Antibody substitutions against a valyl-tRNA synthetase arm domain protein

The target is the valyl-tRNA synthetase tRNA-binding arm domain-containing protein from Bacterioplanes sanyensis.

Target sequence: MADSAASQLNQEDDIERLQDQVNLLEQEAQKISNKLSNDGFVSRAPAAKIEAEKQRLEKCQNLAQHYRERILSIVRG

Starting antibody Fv, numbered sequentially along each chain: VH: EVKLVESGGGLVQPGGSLRLSCATSGFTYTIELIAWVRQPPGKALEWLAFIIVYKPKSTTDYSASVKGRFTISRDNSQSILYLQMNTLRAEDSATYYCARYNKKSSAFEYWGQGTLVTVSA VL: QVLMTQTPLSLPVSLGDQASISCRSSQSFVESDGSILLEWYLQKPGQSPKLLIYKASNLASGVPDRFSGSGSGTDFTLKISRVEAEDLGVYYCFQMVGLQMTFGGGTKLEIK

Backbone model:
Amino acid sequence: MADSAASQLNQEDDIERLQDQVNLLEQEAQKISNKLSNDGFVSRAPAAKIEAEKQRLEKCQNLAQHYRERILSIVRG
Amino acid sequence: EVKLVESGGGLVQPGGSLRLSCATSGFTYTIELIAWVRQPPGKALEWLAFIIVYKPKSTTDYSASVKGRFTISRDNSQSILYLQMNTLRAEDSATYYCARYNKKSSAFEYWGQGTLVTVSA
Amino acid sequence: QVLMTQTPLSLPVSLGDQASISCRSSQSFVESDGSILLEWYLQKPGQSPKLLIYKASNLASGVPDRFSGSGSGTDFTLKISRVEAEDLGVYYCFQMVGLQMTFGGGTKLEIK
Repeated sequence: MADSAASQLNQEDDIERLQDQVNLLEQEAQKISNKLSNDGFVSRAPAAKIEAEKQRLEKCQNLAQHYRERILSIVRG
Repeated sequence: EVKLVESGGGLVQPGGSLRLSCATSGFTYTIELIAWVRQPPGKALEWLAFIIVYKPKSTTDYSASVKGRFTISRDNSQSILYLQMNTLRAEDSATYYCARYNKKSSAFEYWGQGTLVTVSA
Repeated sequence: QVLMTQTPLSLPVSLGDQASISCRSSQSFVESDGSILLEWYLQKPGQSPKLLIYKASNLASGVPDRFSGSGSGTDFTLKISRVEAEDLGVYYCFQMVGLQMTFGGGTKLEIK
């Protein structure tokens, strides 16, 4: 495990970069979740489009989870 | 020299809110991992949430039992962490601990003394 | 959901006895680097938990060598070779898997 000042700054930068990606993915997931909760969209959209939005939501959530796990792994060392 | 002190516990009505504090000192790393853990009287320990603090930002996550109701935050100095507890229920009655991860032991080695929360009508 | 099952729930002993406490996880949780993030804690009456064992088998600083941890996969054991009065209390296993952090239900070590 690296414990030099430069190595610690690199870890902080890596964590920040991963967290920025988590933030973007969770914002997108929230937008999709809001869309799927909207009666106007759900009643008017084709079933295939609704399913595509559900799959996109799951992908965002899974990738955000993966990045969160990487952040924790870095911190644990 | 590493020290954690919880405070802010007390009696609160169901549906109410309470903010706990975890005062921390003696940190030796620039990145810190801290958890909140509770223990209802006579029952087992239960993990609630963690925060990773890396200046000036943080990363948090929550157990399913409290997600959406509890929020970890910190002051700008990173010396005090908060647990904001909303929509409290009787099953939230417990002693609440904060615990700090130590990279040398690869474990949550440092614990505060706990603060008691009682949710009762 | 990761579940941790400790047995026994209560373990009455005489001072000087050997003691053995089991912890079983619903999932295998060996990390990619081969490490096992399983910890054992002792909570004495009225006190905060104190770390005994980390990474399944390593003694925390200041813990007497009459304590030992072992196990792999889903089955883990804490052993005390000769129980002393200061060892009485509730023992918890704990693990981190992904973002989940889970305690076992506890094992109370008490005098017969």

Every structure and every effect on binding described here comes from computation rather than experiment.

Heavy-chain Ile31→Val + Leu33→Pro, both in CDR-H1, is predicted to be detrimental to binding. Ile31 lies against target Gln11, Glu12, Ile15 and Val75, while the shorter valine keeps only Glu12 and Ile15. Proline retains target Val75 but loses Leu72, as do heavy-chain Phe50 and Ile52. Thinner hydrophobic coverage is a likely cause, though neither substitution is tested alone.

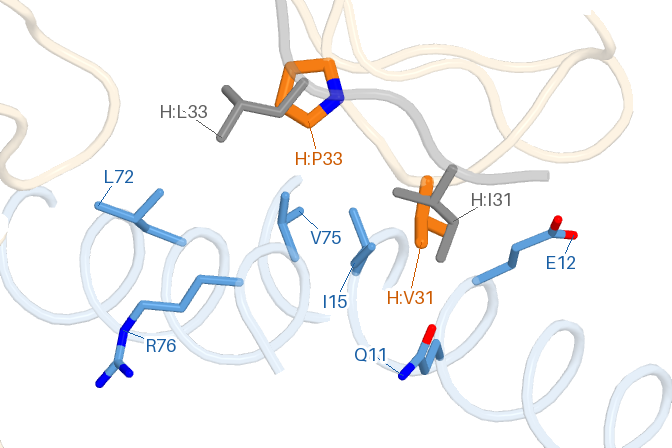
Heavy-chain Ile31→Val + Leu33→Pro near target Ile15, Leu72 and Val75, with old side chains gray, new ones orange and target residues blue. Each close-up shows one of several predicted models, with close polar atoms joined by dashes; some don't hold up in repeat predictions, and the text doesn't count them.

If the starting design undergoes heavy-chain Ile31→Gln + Phe50→Ser, its complex is expected to form less readily. Glutamine gives up the isoleucine's packing and only grazes target Val75. In CDR-H2, serine loses the phenylalanine's contact with target Leu72, and the antibody shifts position. These polar replacements seem poorly suited to the nonpolar patch.

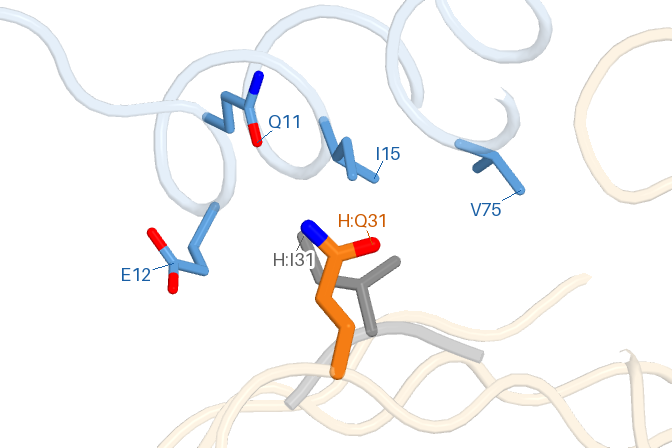
Heavy-chain Ile31→Gln beside target Gln11, Glu12, Ile15 and Val75.

With heavy-chain Ile52→Leu included, the binder is predicted to underperform the starting design. This CDR-H2 residue keeps target Val75 but loses Leu72. Heavy-chain Tyr54 gains a hydrogen bond to target Gln19, but packing around target Ile15 and Glu16 thins. Since leucine and isoleucine are isomers, the position of the branch probably matters.

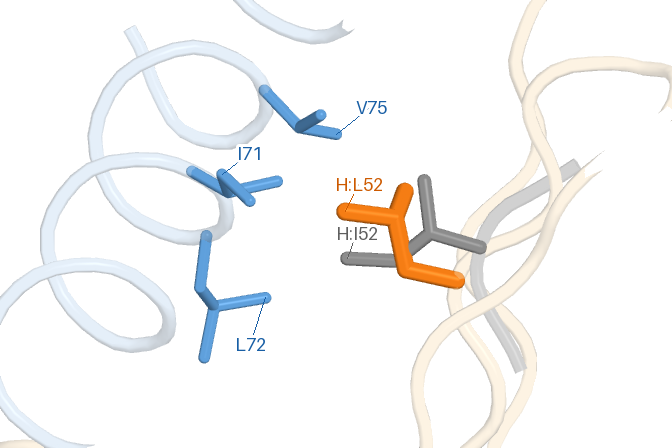
Heavy-chain Ile52→Leu beside target Ile71, Leu72 and Val75.

The sequence containing heavy-chain Tyr101→Leu + light-chain Met101→Ile binds with about the same predicted tightness. In CDR-H3, leucine stays against target Arg76 and adds Val75, but cannot make the tyrosine's hydrogen bond to the Arg76 backbone. Heavy-chain Ser106 supplies one instead. Likewise, light-chain Met96 picks up target Leu72 as the new isoleucine lets go. The neighbors may be compensating, and the starting design stays.

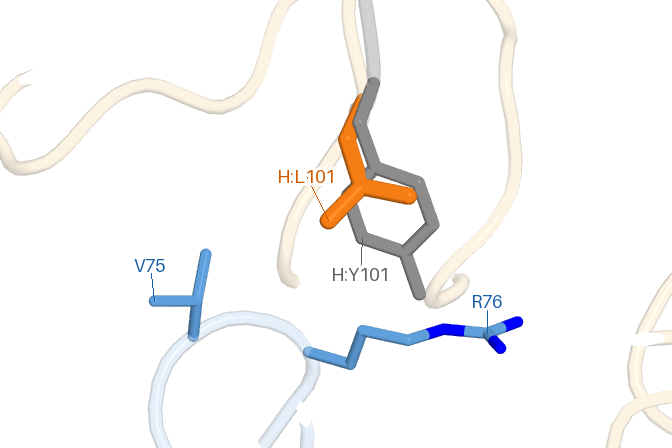
Heavy-chain Tyr101→Leu beside target Val75 and Arg76.

With heavy-chain Thr30→Gly in place, the modelled binder appears to match the starting design. Either residue only brushes target Gln8 and Glu12, so there seems little to lose at this CDR-H1 position. Threonine is retained.

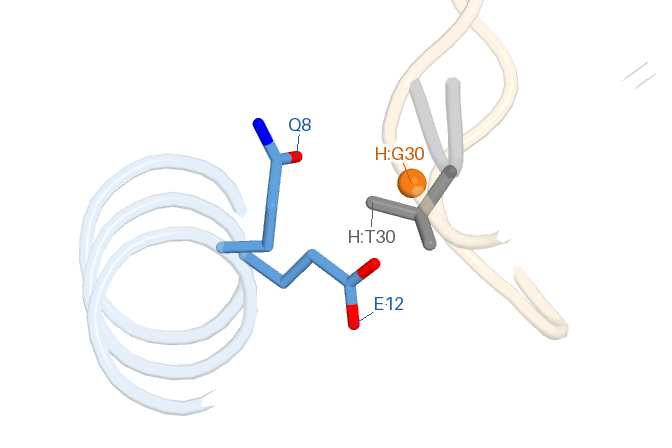
Heavy-chain Thr30→Gly near target Gln8 and Glu12.

Heavy-chain Ile52→Tyr + Lys103→Arg is predicted to hinder binding. Tyrosine keeps target Val75 but trades Leu72 for Ile71. In CDR-H3, where lysine made only glancing contacts, arginine forms a salt bridge with target Asp3 and hydrogen bonds to Gln11 and the Val75 backbone. The bulky ring may cost more than those bonds return.

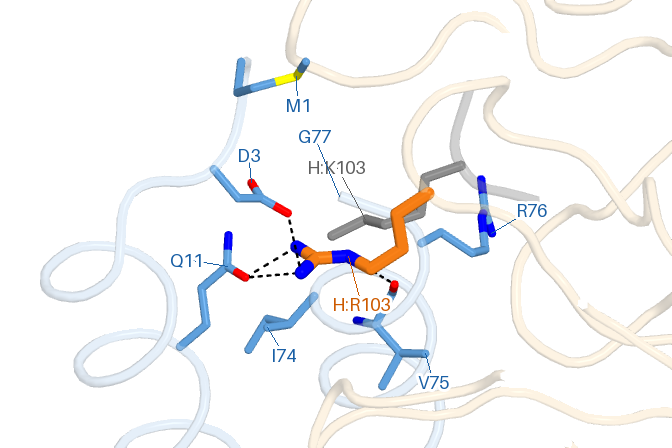
Heavy-chain Lys103→Arg near target Asp3, Gln11 and Val75.

Applied alone, heavy-chain Lys103→Arg is predicted to be beneficial. Arginine rests against target Val75 and hydrogen-bonds to Gln11 and the backbone of Ile74 and Val75. Its guanidinium group plausibly suits the free carbonyls at the end of a helix. This becomes the best design so far, and it points to tyrosine as the previous variant's liability.

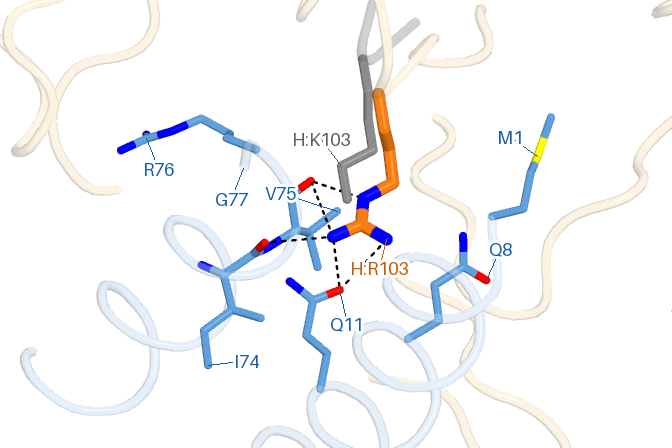
Heavy-chain Lys103→Arg near target Gln11, Ile74 and Val75.

If that design takes light-chain Gly98→His, the complex is expected to form about as readily. Like glycine, histidine at this CDR-L3 position only skims target Glu69 and Leu72. The light-chain Val97 backbone gains a hydrogen bond to target Arg76, while heavy-chain Leu33 loses target Leu72. Glycine stays.

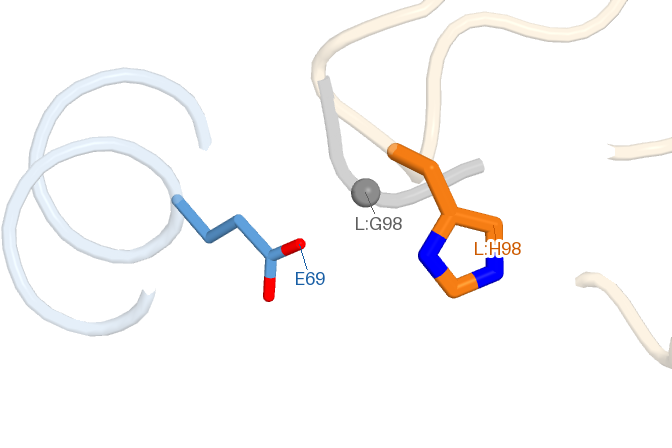
Light-chain Gly98→His near target Glu69.

With heavy-chain Lys57→Tyr + Arg103→Met included, predicted binding falls far below the best design so far. In CDR-H2, tyrosine replaces the lysine's salt bridge to target Glu16 with a hydrogen bond. Methionine still touches target Val75 but makes none of the arginine's hydrogen bonds. Losing these polar links and both positive charges near an acidic surface probably explains the drop.

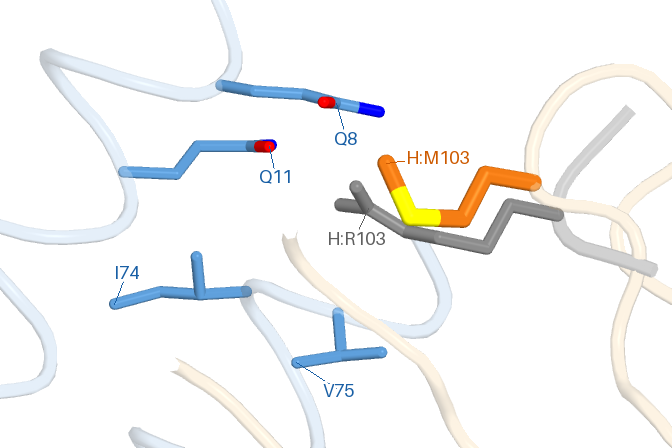
Heavy-chain Arg103→Met near target Gln11, Ile74 and Val75.

The sequence containing heavy-chain Tyr54→Thr + light-chain Met96→Gln is computed to bind more tightly. Threonine preserves the packing against target Ile15 and Glu16 and adds a hydrogen bond to Gln19, as does the heavy-chain Ile52 backbone. In CDR-L3, glutamine turns a packing contact with target Arg76 into a hydrogen bond. Together these gains seem to outweigh some lost packing and the salt bridge from heavy-chain Lys57 to target Glu16, which also goes. Both substitutions are carried forward.

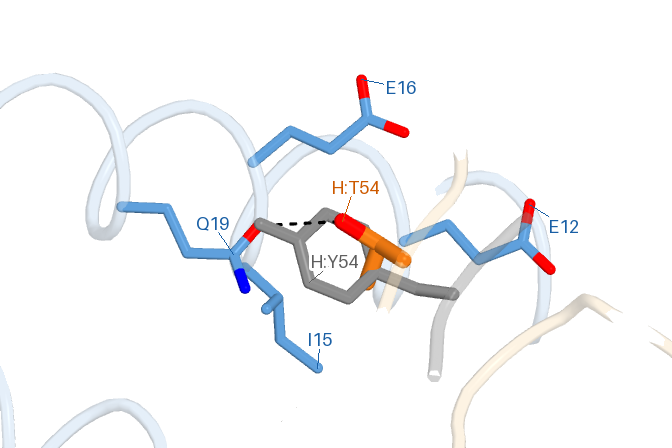
Heavy-chain Tyr54→Thr beside target Ile15, Glu16 and Gln19.

With heavy-chain Thr54→His + light-chain Gly98→Trp in place, the modelled binder underperforms the best design so far by a wide margin. Histidine touches target Ile15 and Gln19 but loses the Gln19 hydrogen bond and the Glu16 contact. By now the glycine's backbone hydrogen-bonds to target Arg76, and tryptophan gives that up for faint contact with Glu69 and Leu72. Both rings may be too large to preserve the bonding geometry.

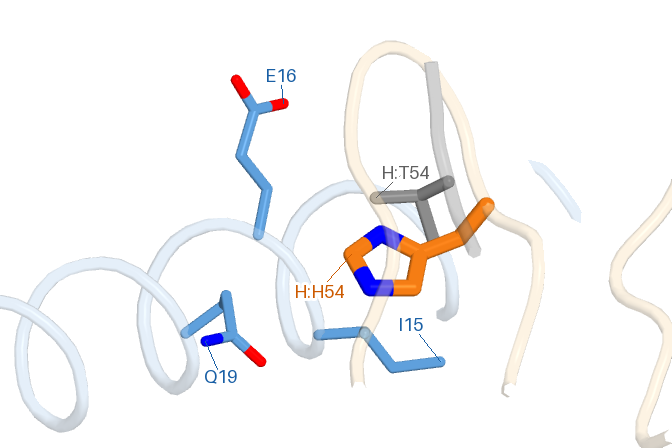
Heavy-chain Thr54→His beside target Ile15, Glu16 and Gln19.

Heavy-chain Lys55→Arg is predicted to be roughly binding-neutral. Neither residue holds a lasting contact with the target from this CDR-H2 position, and the charge is conserved, which probably explains the result. Lysine stays.

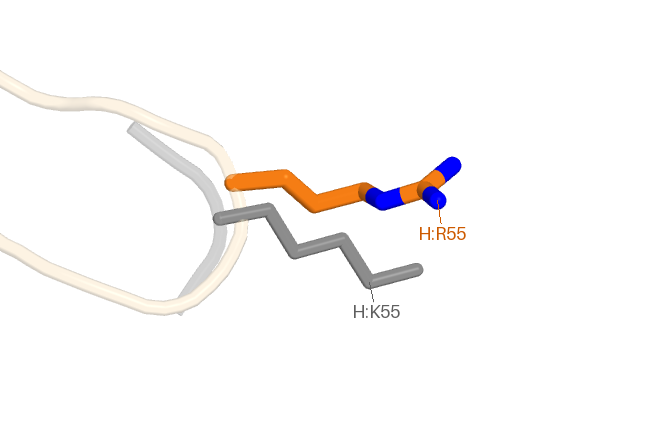
Heavy-chain Lys55→Arg, with no target residue close enough to draw.

Heavy-chain Ser58→Asp + Ser106→Asp is predicted to be detrimental. Position 58 remains on the fringe of target Gln19, while position 106, in CDR-H3, loses its hydrogen bond to the target Arg76 backbone and gains no salt bridge. Aspartate cannot donate a hydrogen bond as serine does, and added negative charge may also be unwelcome here.

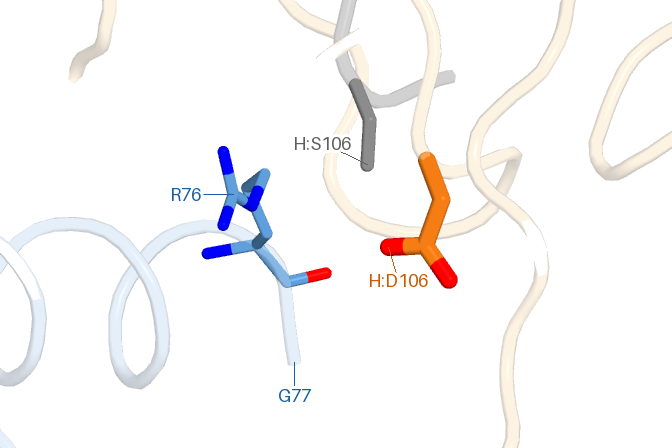
Heavy-chain Ser106→Asp near target Arg76 and Gly77.

If the binder undergoes heavy-chain Ser58→Gly + light-chain Gly98→Leu, the complex is expected to form less readily. Leucine loses the backbone hydrogen bond to target Arg76 and finds no stable contact, although the light-chain Gln96 backbone picks up a bond to that arginine. Heavy-chain position 58 stays peripheral, so the contacts explain this result only partly.

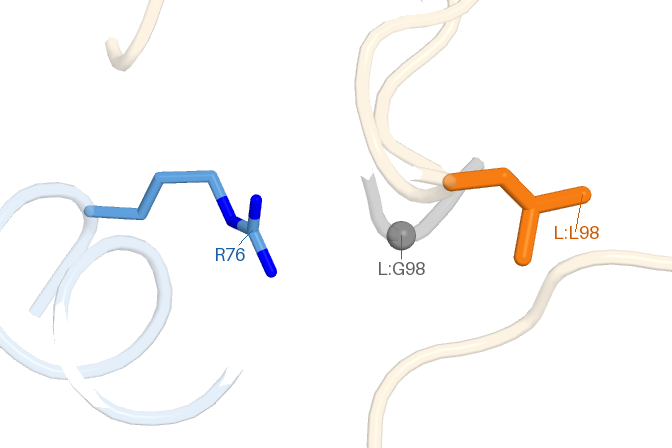
Light-chain Gly98→Leu near target Arg76.

With heavy-chain Pro56→Asn + Ser106→Leu included, the binder is predicted to outbind the best design so far. Where proline made no lasting contact, asparagine lies against target Glu16 and hydrogen-bonds to it through both side chain and backbone, plausibly using the amide hydrogen that proline lacks. Along CDR-H2, Thr54 gains a bond to target Glu16, and the backbones of Lys55 and Ser58 reach target Glu12 and Asn23. Leucine exchanges the serine's hydrogen bond for packing against target Arg76. Both substitutions are kept, with their separate contributions unknown.

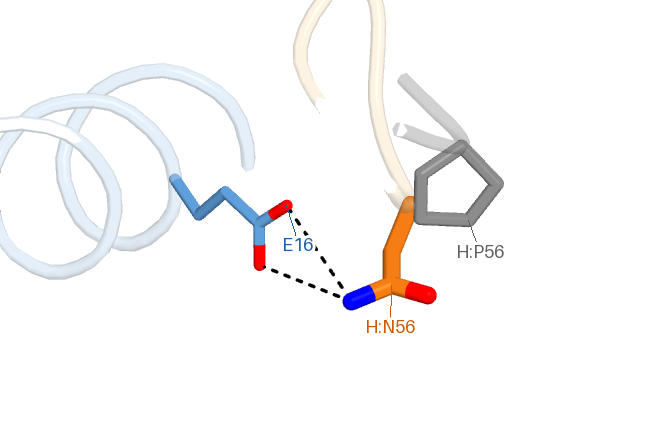
Heavy-chain Pro56→Asn beside target Glu16.

The sequence containing heavy-chain Thr59→Val + light-chain Gly98→Tyr is computed to bind more loosely. Valine resembles threonine in shape but lacks its hydroxyl, so it loses the hydrogen bond to target Gln19, and it also trades Val22 for Ile71. Heavy-chain Ile52 and Thr54 lose their bonds to that glutamine too. Tyrosine forfeits the glycine's bond to target Arg76, so either site could be responsible.

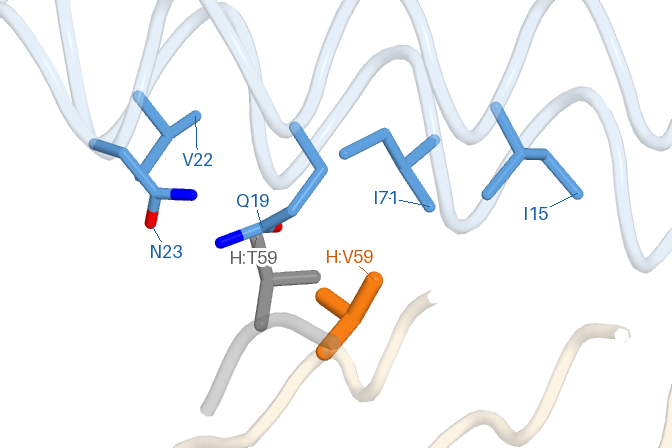
Heavy-chain Thr59→Val beside target Gln19, Val22 and Ile71.

With heavy-chain Asn56→Arg + Tyr101→Phe in place, the modelled binder appears to match the best design so far. Arginine keeps only the backbone hydrogen bond to target Glu16. Phenylalanine holds target Val75 but drops the bond to Arg76. The lost side-chain bonds may be dispensable, or offset by new packing elsewhere against target Gln65, Ile71 and Leu72. Neither substitution is adopted.

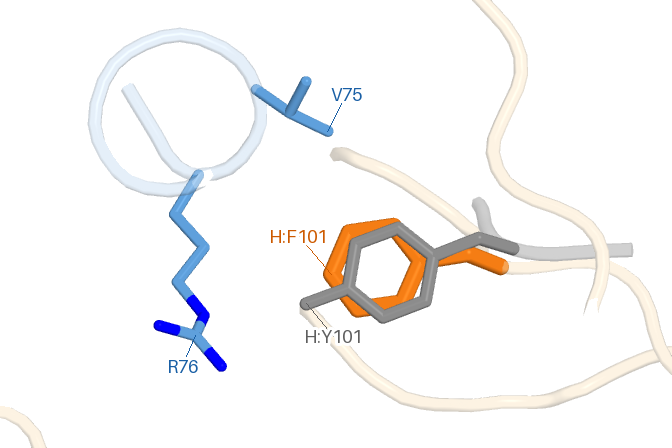
Heavy-chain Tyr101→Phe beside target Val75 and Arg76.

Heavy-chain Ile31→Arg + Thr59→Asn is predicted to hinder binding. Arginine loses target Glu12 but adds hydrogen bonds to Gln11 and the Gln8 backbone. Asparagine still bonds to target Gln19 while trading Val22 for Ile71. However, heavy-chain Ile52 and Thr54 again lose their bonds to target Gln19, which suggests that the new contacts do not make up for disturbing that network.

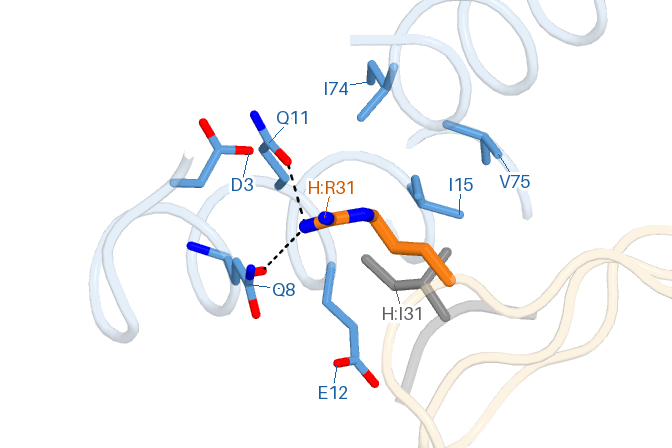
Heavy-chain Ile31→Arg beside target Gln8, Gln11, Glu12 and Ile15.

The best design overall carries heavy-chain Tyr54→Thr + Pro56→Asn + Lys103→Arg + Ser106→Leu and light-chain Met96→Gln. It is predicted to bind far better than the starting design, and its interface is modelled with confidence.

Final sequence: VH: EVKLVESGGGLVQPGGSLRLSCATSGFTYTIELIAWVRQPPGKALEWLAFIIVTKNKSTTDYSASVKGRFTISRDNSQSILYLQMNTLRAEDSATYYCARYNRKSLAFEYWGQGTLVTVSA VL: QVLMTQTPLSLPVSLGDQASISCRSSQSFVESDGSILLEWYLQKPGQSPKLLIYKASNLASGVPDRFSGSGSGTDFTLKISRVEAEDLGVYYCFQQVGLQMTFGGGTKLEIK

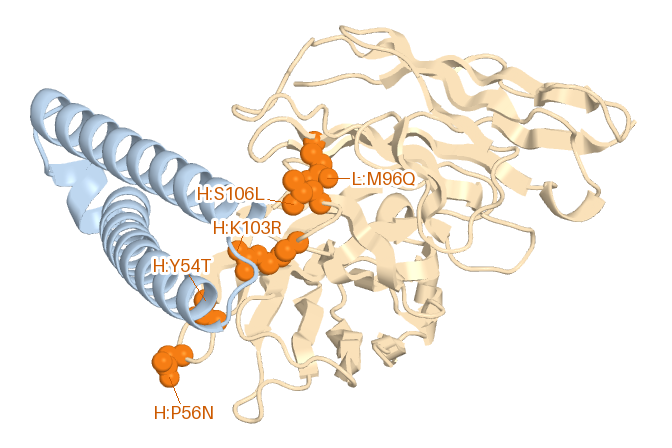
The whole final complex, with the target pale blue, the binder pale orange and side chains that differ from the start as orange spheres.

Against this target, the predictions favor a CDR-H2 that hydrogen-bonds along the helix bearing target Glu12, Glu16, Gln19 and Asn23. On the heavy chain, that means small hydroxyl-bearing threonines at 54 and 59, a residue with a free backbone amide at 56, and Lys57 paired with target Asp20. They also favor keeping heavy-chain Ile31 and Ile52 against target Ile15, Ile71 and Val75, with light-chain Leu99 covering target Leu72.

At the target's C-terminal end, the best-supported choice is heavy-chain Arg103, the only substitution predicted to help on its own. Target Arg76 is held by hydrogen bonds from light-chain Gln96 and the Gly98 backbone, with packing from heavy-chain Leu106 and light-chain Leu37. Heavy-chain position 101 appears to tolerate other hydrophobic side chains.

The predictions disfavor reshaping heavy-chain Ile52. On the weaker evidence of paired substitutions, they also disfavor smaller or polar residues at heavy-chain 31, aspartates at 58 and 106, removing the positive charges at 57 and 103, and bulk at light-chain 98 once its backbone engages target Arg76.